Q: What surface does the binder cover on this DinB-like domain-containing protein?
Target: MNFQERVIQMTSRNMEDLFRSARAVPKDKLEWKPVNNGRSALDQLQECAQAPTWFLSMLETRKPPQFDKDLMEKARAERATWKTIDECENVCRKNSERLFEVIKKFPDKDLDVKIALPFGKGMVMSMADIAMAHYWNTTYHLGQINFIQTLYGDLEMH
Starting binder: GLAFLDDFDDADLDTLEELFFLLFRYYDNVDVKGDPEEAEAALQAAEDLIEDNDISDDSVAEIVDVLDEIFSSEDYSPAAFFRFWDFLF

A model of the two together, with the target as the first chain:
Amino acid sequence: MNFQERVIQMTSRNMEDLFRSARAVPKDKLEWKPVNNGRSALDQLQECAQAPTWFLSMLETRKPPQFDKDLMEKARAERATWKTIDECENVCRKNSERLFEVIKKFPDKDLDVKIALPFGKGMVMSMADIAMAHYWNTTYHLGQINFIQTLYGDLEMH
Amino acid sequence: GLAFLDDFDDADLDTLEELFFLLFRYYDNVDVKGDPEEAEAALQAAEDLIEDNDISDDSVAEIVDVLDEIFSSEDYSPAAFFRFWDFLF
């Protein structure tokens, strides 16, 4: 199993774990924000569902994202339309399939190509790091969603 | 997603977001891309927006403090990257 195949396998498993765990969040807690300006579980699932499109673009172009108000507004408006866990999972699977096709075909020789991100004063990421990004984003948000579950009293392992 | 802008009361959210991304573009072009023409254009647009909307010095300073953090020097790790990513998205 090469790097690309292993990333796809690990990320697919994380997506299964994320949505299995998220289904334990009752409907009346999906949009609950534990603190002012915090992120609800639904908001985090929406972001996970959309994030593969950003990582795919960076892999295809070998360039950092170009952030501006209009682009970020459109992204936020799009993901806000996904109102259920099932919708978020369906979109996440669709976007991840496209990302995985690009990863699977990504040349080994290009995995060490590096870009500077528009944060961290030019934080350097390789194409290999970007190929892993959907795995880490789902891990990050799974952890936060599990913590939200504990805040409303759900201590079950999901 | 930029929820800290909701706490400001001297301009509407769309205007504050526009200012944030104009200044973001300025920092990116100074600190990362090294494009002085694009940096100057972004800064001029930000200054015009501030003047046209009477955005307070305190609000500008708070946005700048956030951008200083976003553009602080940091090496890649998943934790570092997703700290910035979660904040922006």

A: It covers a helical face rich in aromatic side chains, bordered by charged residues and a loop carrying target Pro118 and Phe119. Nothing here is measured: structures and binding effects alike are computed. Replacements are always in the binder, and each mutant is compared with the working design, the best so far.

Q: Take aspartate 28 to isoleucine with aspartate 86 to threonine. Asp28 touches target Pro118; Asp86 forms a salt bridge with target Arg39 and a hydrogen bond with Tyr140. Gain or loss?

A: A large predicted loss. Ile28 still touches Pro118, but Thr86 gives up that salt bridge and hydrogen bond. Losing the charge may matter, though either replacement could contribute.

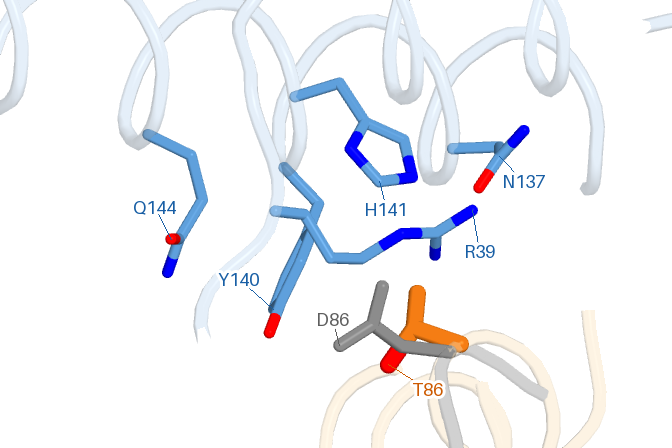
Aspartate 86 to threonine, old side chain gray and new orange, with target Arg39 and Tyr140 in blue. In every panel, a dashed line is a polar contact in that particular model; the discussion ignores those that don't recur across predictions.

Q: Characterise phenylalanine 89 to asparagine. The ring lies against target Glu47, Trp54, Phe67 and Met72.

A: Predicted binding is impaired. Asn89 keeps Glu47 and the backbone hydrogen bonds to target Arg39 and Arg79, but leaves the three hydrophobic partners, a plausible cost in this setting.

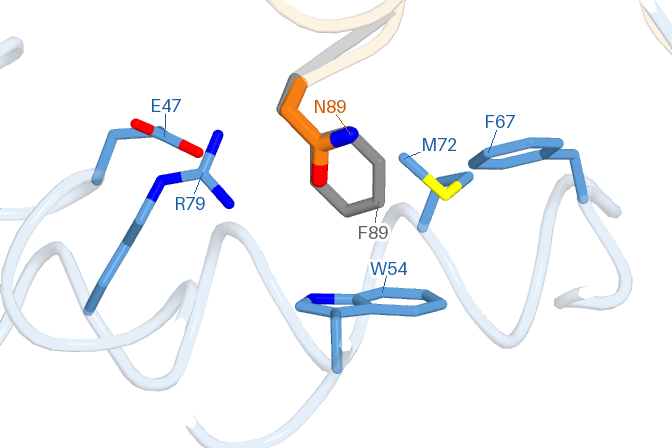
Phenylalanine 89 to asparagine, with target Glu47, Trp54, Phe67 and Met72.

Q: Does binding survive aspartate 7 to glutamine with proline 78 to phenylalanine? Asp7 hydrogen-bonds to target Asn37; Pro78 rests on target Trp136.

A: Yes, about intact in the prediction. Gln7 has no lasting contact, while Phe78 adds target Met125 and Asp129. The effects may cancel, or both be small.

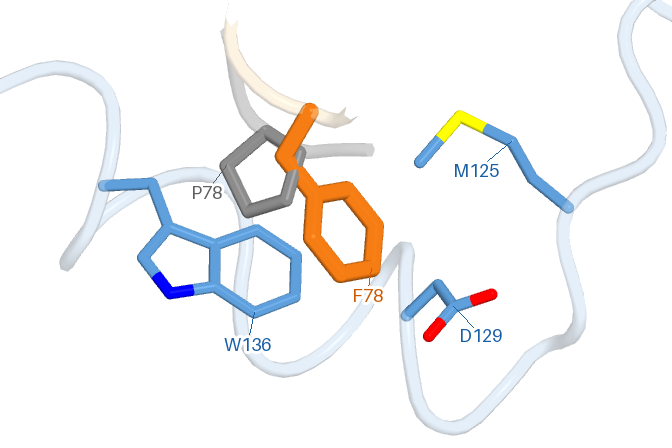
Proline 78 to phenylalanine, with target Met125, Asp129 and Trp136.

Q: Is aspartate 14 to tyrosine with valine 32 to serine a gain or a loss? Asp14 sits near the like-charged target Glu73; Val32 touches target Ala116, Lys121 and Gly122.

A: Seemingly a large loss. The modelled binder finds no reliable placement, so contacts cannot explain it.

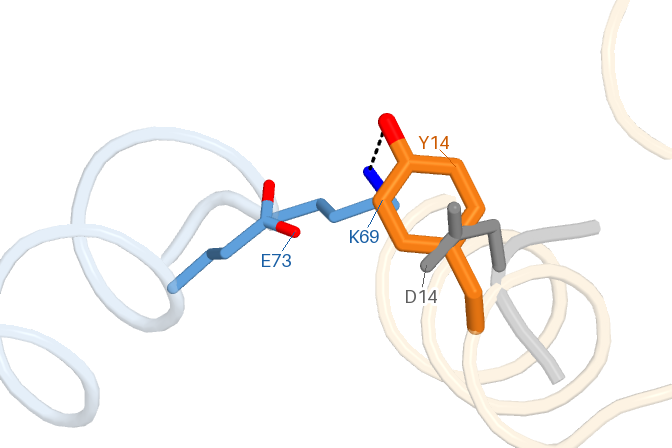
Aspartate 14 to tyrosine, with target Lys69 and Glu73.

Q: Characterise tyrosine 76 to lysine with phenylalanine 82 to tyrosine. Tyr76 covers target Met123, Met125 and Asp129; Phe82 meets target Phe55, Ala133, Trp136, Asn137 and Tyr140.

A: Predicted binding is about unchanged. Lys76 loses its hold and Tyr82 drops only Phe55, suggesting those contacts are dispensable here.

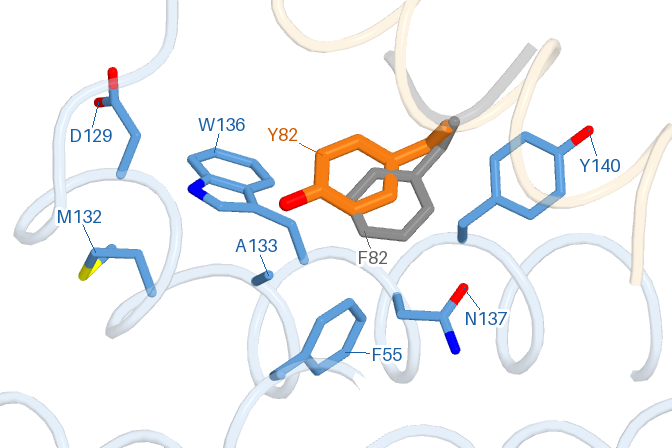
Phenylalanine 82 to tyrosine, with target Phe55, Trp136 and Tyr140.

Q: Lys33 has no consistent target contact. Does binding survive lysine 33 to histidine?

A: Yes, it is expected to stay much the same. His33 only grazes target Pro64 and Ala116, probably too peripheral to matter.

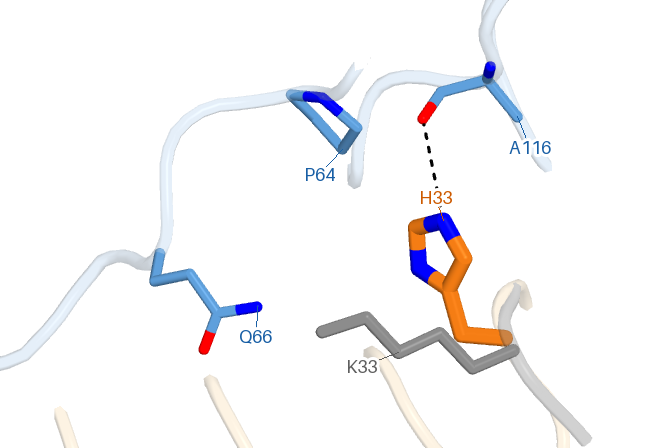
Lysine 33 to histidine, with target Pro64, Gln66 and Ala116.

Q: What about phenylalanine 82 to methionine, replacing the ring between target Phe55 and Trp136: gain or loss?

A: A predicted gain, and this becomes the working design. Met82 keeps target Trp136, Asn137 and Tyr140 and releases Phe55 and Ala133, while binder Phe81 picks up Ala133. A flexible hydrophobic chain may let its neighbour settle better than a rigid ring does.

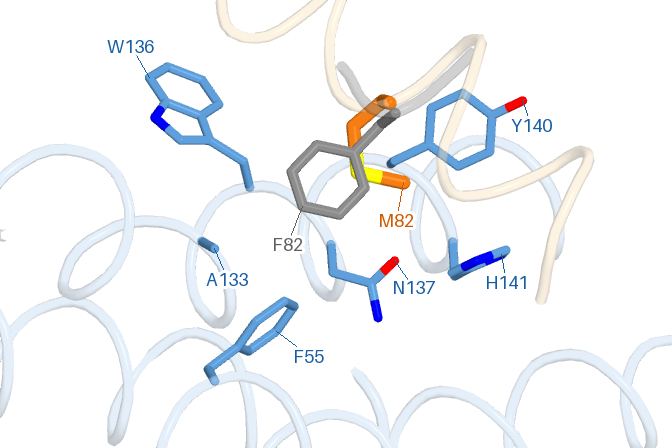
Phenylalanine 82 to methionine, with target Ala133, Trp136, Asn137 and Tyr140.

Q: Characterise tyrosine 76 to phenylalanine with proline 78 to valine. Tyr76 lies over target Met123, Met125 and Asp129, and Pro78 against Trp136.

A: Computed binding is greatly impaired. Those contacts persist, and Phe76 even adds Trp136, so they offer little explanation. Both positions tolerated other replacements in earlier pairs.

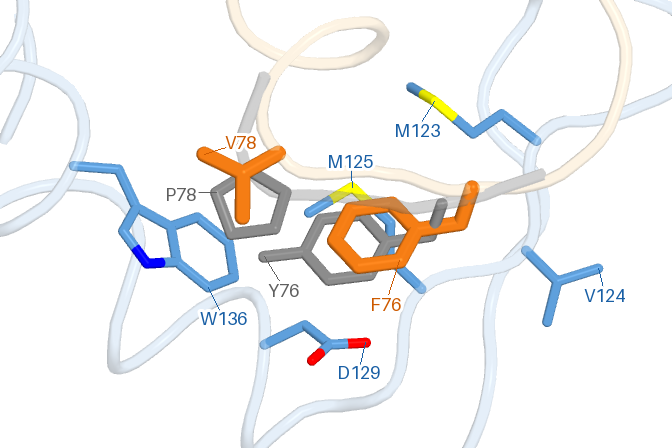
Tyrosine 76 to phenylalanine and proline 78 to valine, with target Met123, Met125 and Trp136.

Q: Does binding survive serine 73 to alanine with tryptophan 85 to glutamine? Ser73 touches target Lys121; Trp85 hydrogen-bonds to target Glu47 and nestles against Trp54, Phe55 and Met58.

A: No, it is predicted to weaken. Ala73 only brushes the target loop. Gln85 bonds to Glu47 and Asn137 but loses Phe55 and Met58. Polar bonds may not repay the lost ring packing, though neither replacement is isolated.

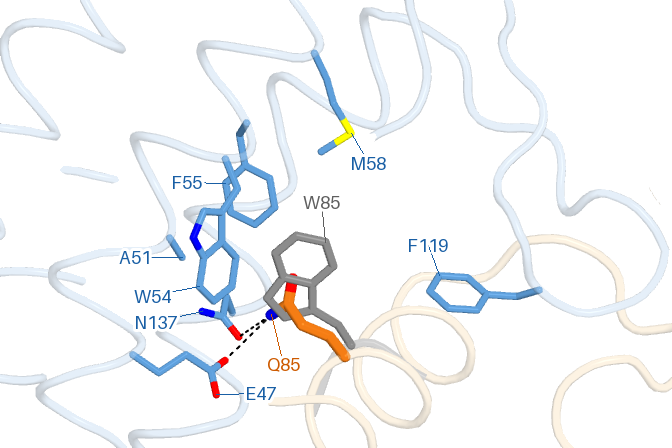
Tryptophan 85 to glutamine, with target Glu47, Trp54, Phe55 and Met58.

Q: Take glycine 1 to serine with phenylalanine 89 to asparagine. Gly1 has no stable contact; Phe89 still meets target Glu47, Trp54, Phe67 and Met72. Gain or loss?

A: A predicted gain, so both join Met82 in the working design. Ser1 grazes target Asn37, Asn89 keeps Glu47 and its backbone bonds, and binder Trp85 reaches Phe67. That also happened when Asn89 alone fared worse, so the contacts leave the reversal unexplained. Ser1 or the Met82 background may matter.

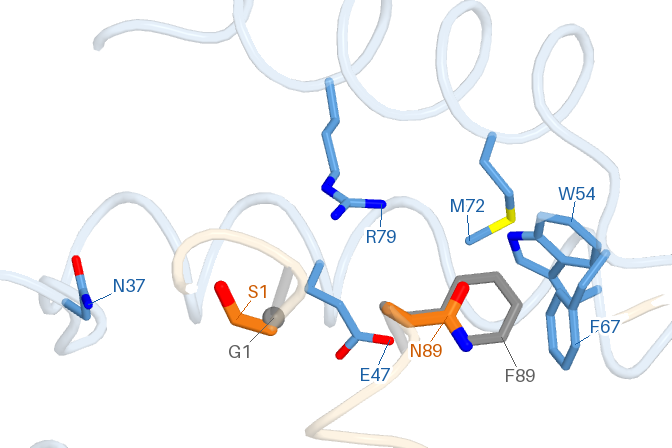
Glycine 1 to serine and phenylalanine 89 to asparagine, with target Asn37, Glu47 and Phe67.

Q: Characterise phenylalanine 84 to isoleucine with aspartate 86 to asparagine. Phe84 spans target Phe119, Gly120 and Met123; Asp86 pairs with target Arg39.

A: Modelled binding is impaired. Ile84 retains only Phe119. Asn86 hydrogen-bonds to target Arg39, Asn137 and His141 but cannot form the salt bridge. Reduced packing or lost charge could be responsible.

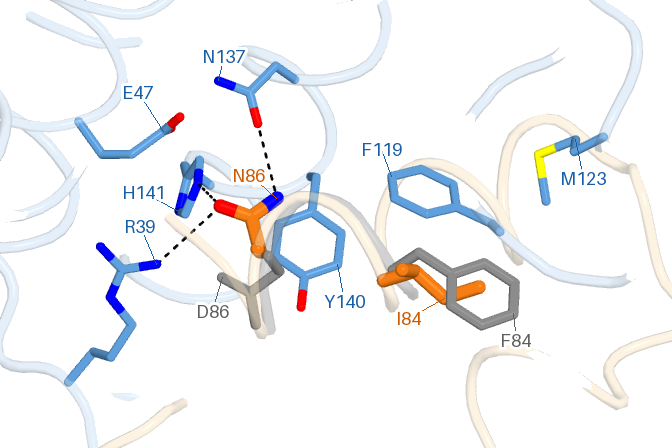
Phenylalanine 84 to isoleucine and aspartate 86 to asparagine, with target Arg39, Phe119 and Met123.

Q: Does binding survive phenylalanine 71 to aspartate with aspartate 86 to tyrosine? Phe71 rests on target Pro118; Asp86 holds target Arg39 and Tyr140.

A: No, it weakens sharply in the prediction. Asp71 trades Pro118 for a salt bridge with target Lys121. Tyr86 lies against target Arg39, Tyr140, His141 and Gln144, without the charge pair. Losing Asp86 again looks costly, but it never changes alone.

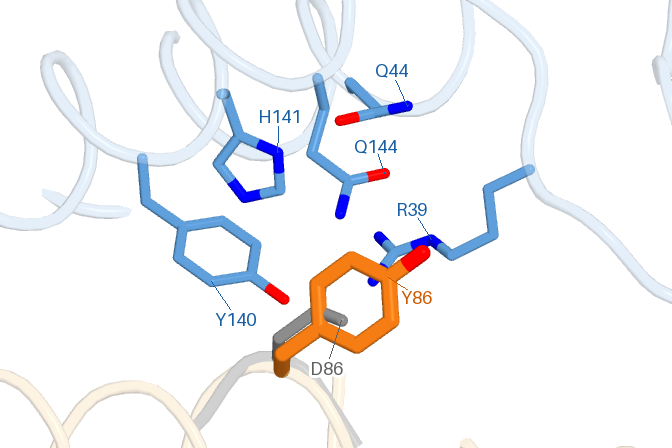
Aspartate 86 to tyrosine, with target Arg39, Tyr140, His141 and Gln144.

Q: Is aspartate 7 to glutamate, at the hydrogen bond to target Asn37, a gain or a loss?

A: Seemingly neither; the prediction is a wash. Glu7 only skims Asn37, suggesting that bond contributes little.

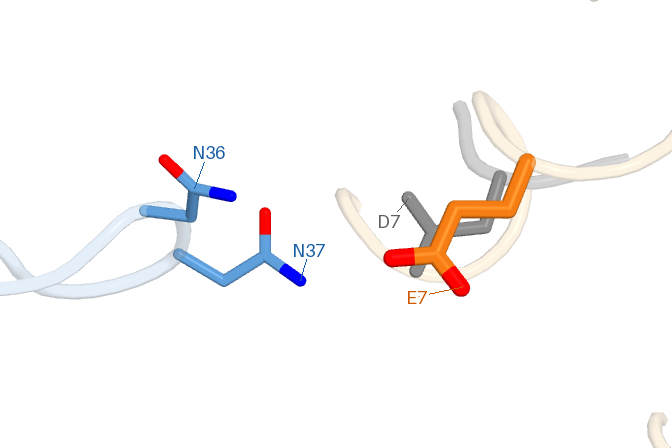
Aspartate 7 to glutamate, with target Asn36 and Asn37.

Q: Characterise aspartate 28 to methionine, beside target Pro118.

A: Predicted binding is impaired. Met28 touches the same proline, so contacts give no reason. Together with the earlier isoleucine mutant, this hints that the position prefers a small polar side chain.

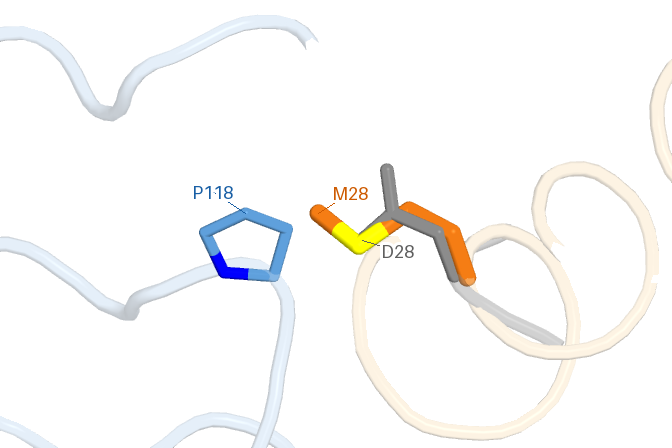
Aspartate 28 to methionine, with target Pro118.

Q: Phe21 lies across target Phe67, Asp68, Lys69 and Met72. Does binding survive phenylalanine 21 to glycine?

A: No, it is predicted to weaken greatly. Gly21 holds nothing, and contacts shift elsewhere. Glycine probably both removes an anchor and loosens the binder's second helix.

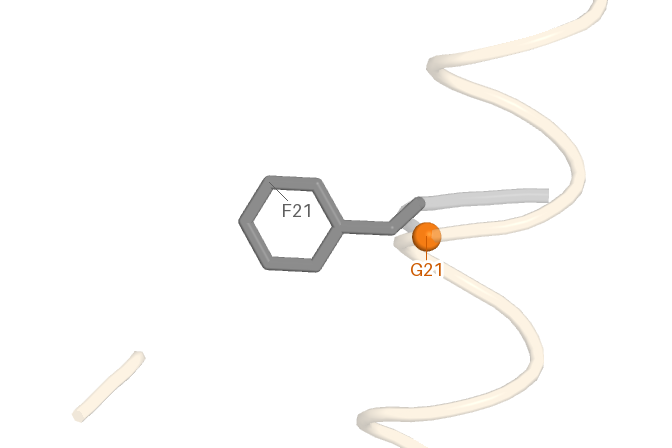
Phenylalanine 21 to glycine, with the old binder overlaid on the new pose and no target residue near enough to draw.

Q: In the working design, Asp14 forms a salt bridge with target Lys69 while near Glu73. Is aspartate 14 to methionine a gain or a loss?

A: A large predicted loss. Met14 scarcely reaches either, and binder Glu17 slips off Lys69. Attraction to the lysine apparently outweighs repulsion from the glutamate, which would also fit the tyrosine mutant.

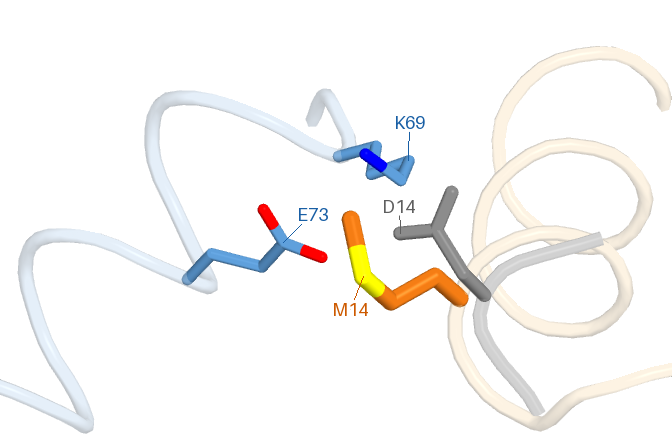
Aspartate 14 to methionine, with target Lys69 and Glu73.

Q: Characterise leucine 88 to tyrosine. The leucine sits between target Phe67 and Phe119.

A: Computed binding is greatly impaired. Tyr88 keeps both and hydrogen-bonds to the backbone of target Pro118, but binder Asp28 loses Pro118 and binder Ile70 loses Phe119. The larger ring may push neighbouring contacts apart.

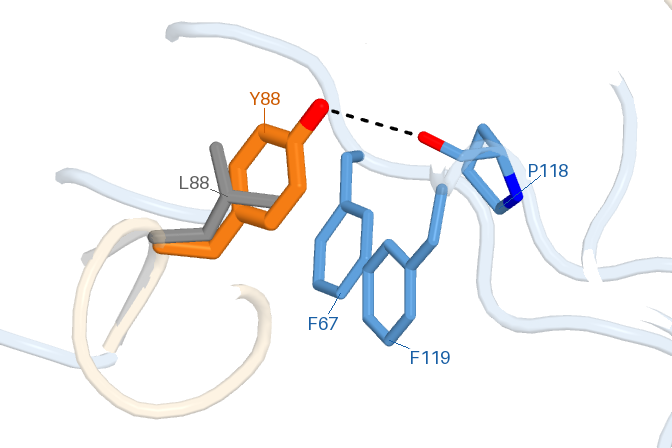
Leucine 88 to tyrosine, with target Phe67, Pro118 and Phe119.

Q: Which design comes out best overall?

A: The one carrying Ser1, Met82 and Asn89. It is predicted to bind far better than the start, with a confidently modelled interface.
Final binder: SLAFLDDFDDADLDTLEELFFLLFRYYDNVDVKGDPEEAEAALQAAEDLIEDNDISDDSVAEIVDVLDEIFSSEDYSPAAFMRFWDFLN

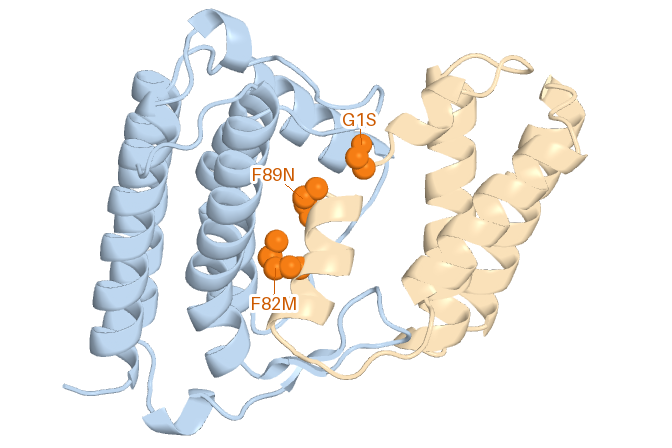
The final complex, target pale blue and binder pale orange, with side chains that differ from the start as orange spheres.

Q: What does this target want from a binder?

A: The predictions favor a hydrophobic core: binder Phe21 against target Phe67 and Met72, a compact Leu88 between target Phe67 and Phe119, and flexible Met82 beside target Trp136. Binder Phe81, Phe84 and Trp85 complete it, though none is varied alone. Around it, they favor aspartates at binder position 14, facing target Lys69, at 28, and probably at 86, facing target Arg39. Positions 7 and 33 look tolerant, while Asn89 depends on context. They argue against stripping the ring from 21, enlarging 88, or swapping those aspartates for hydrophobic side chains.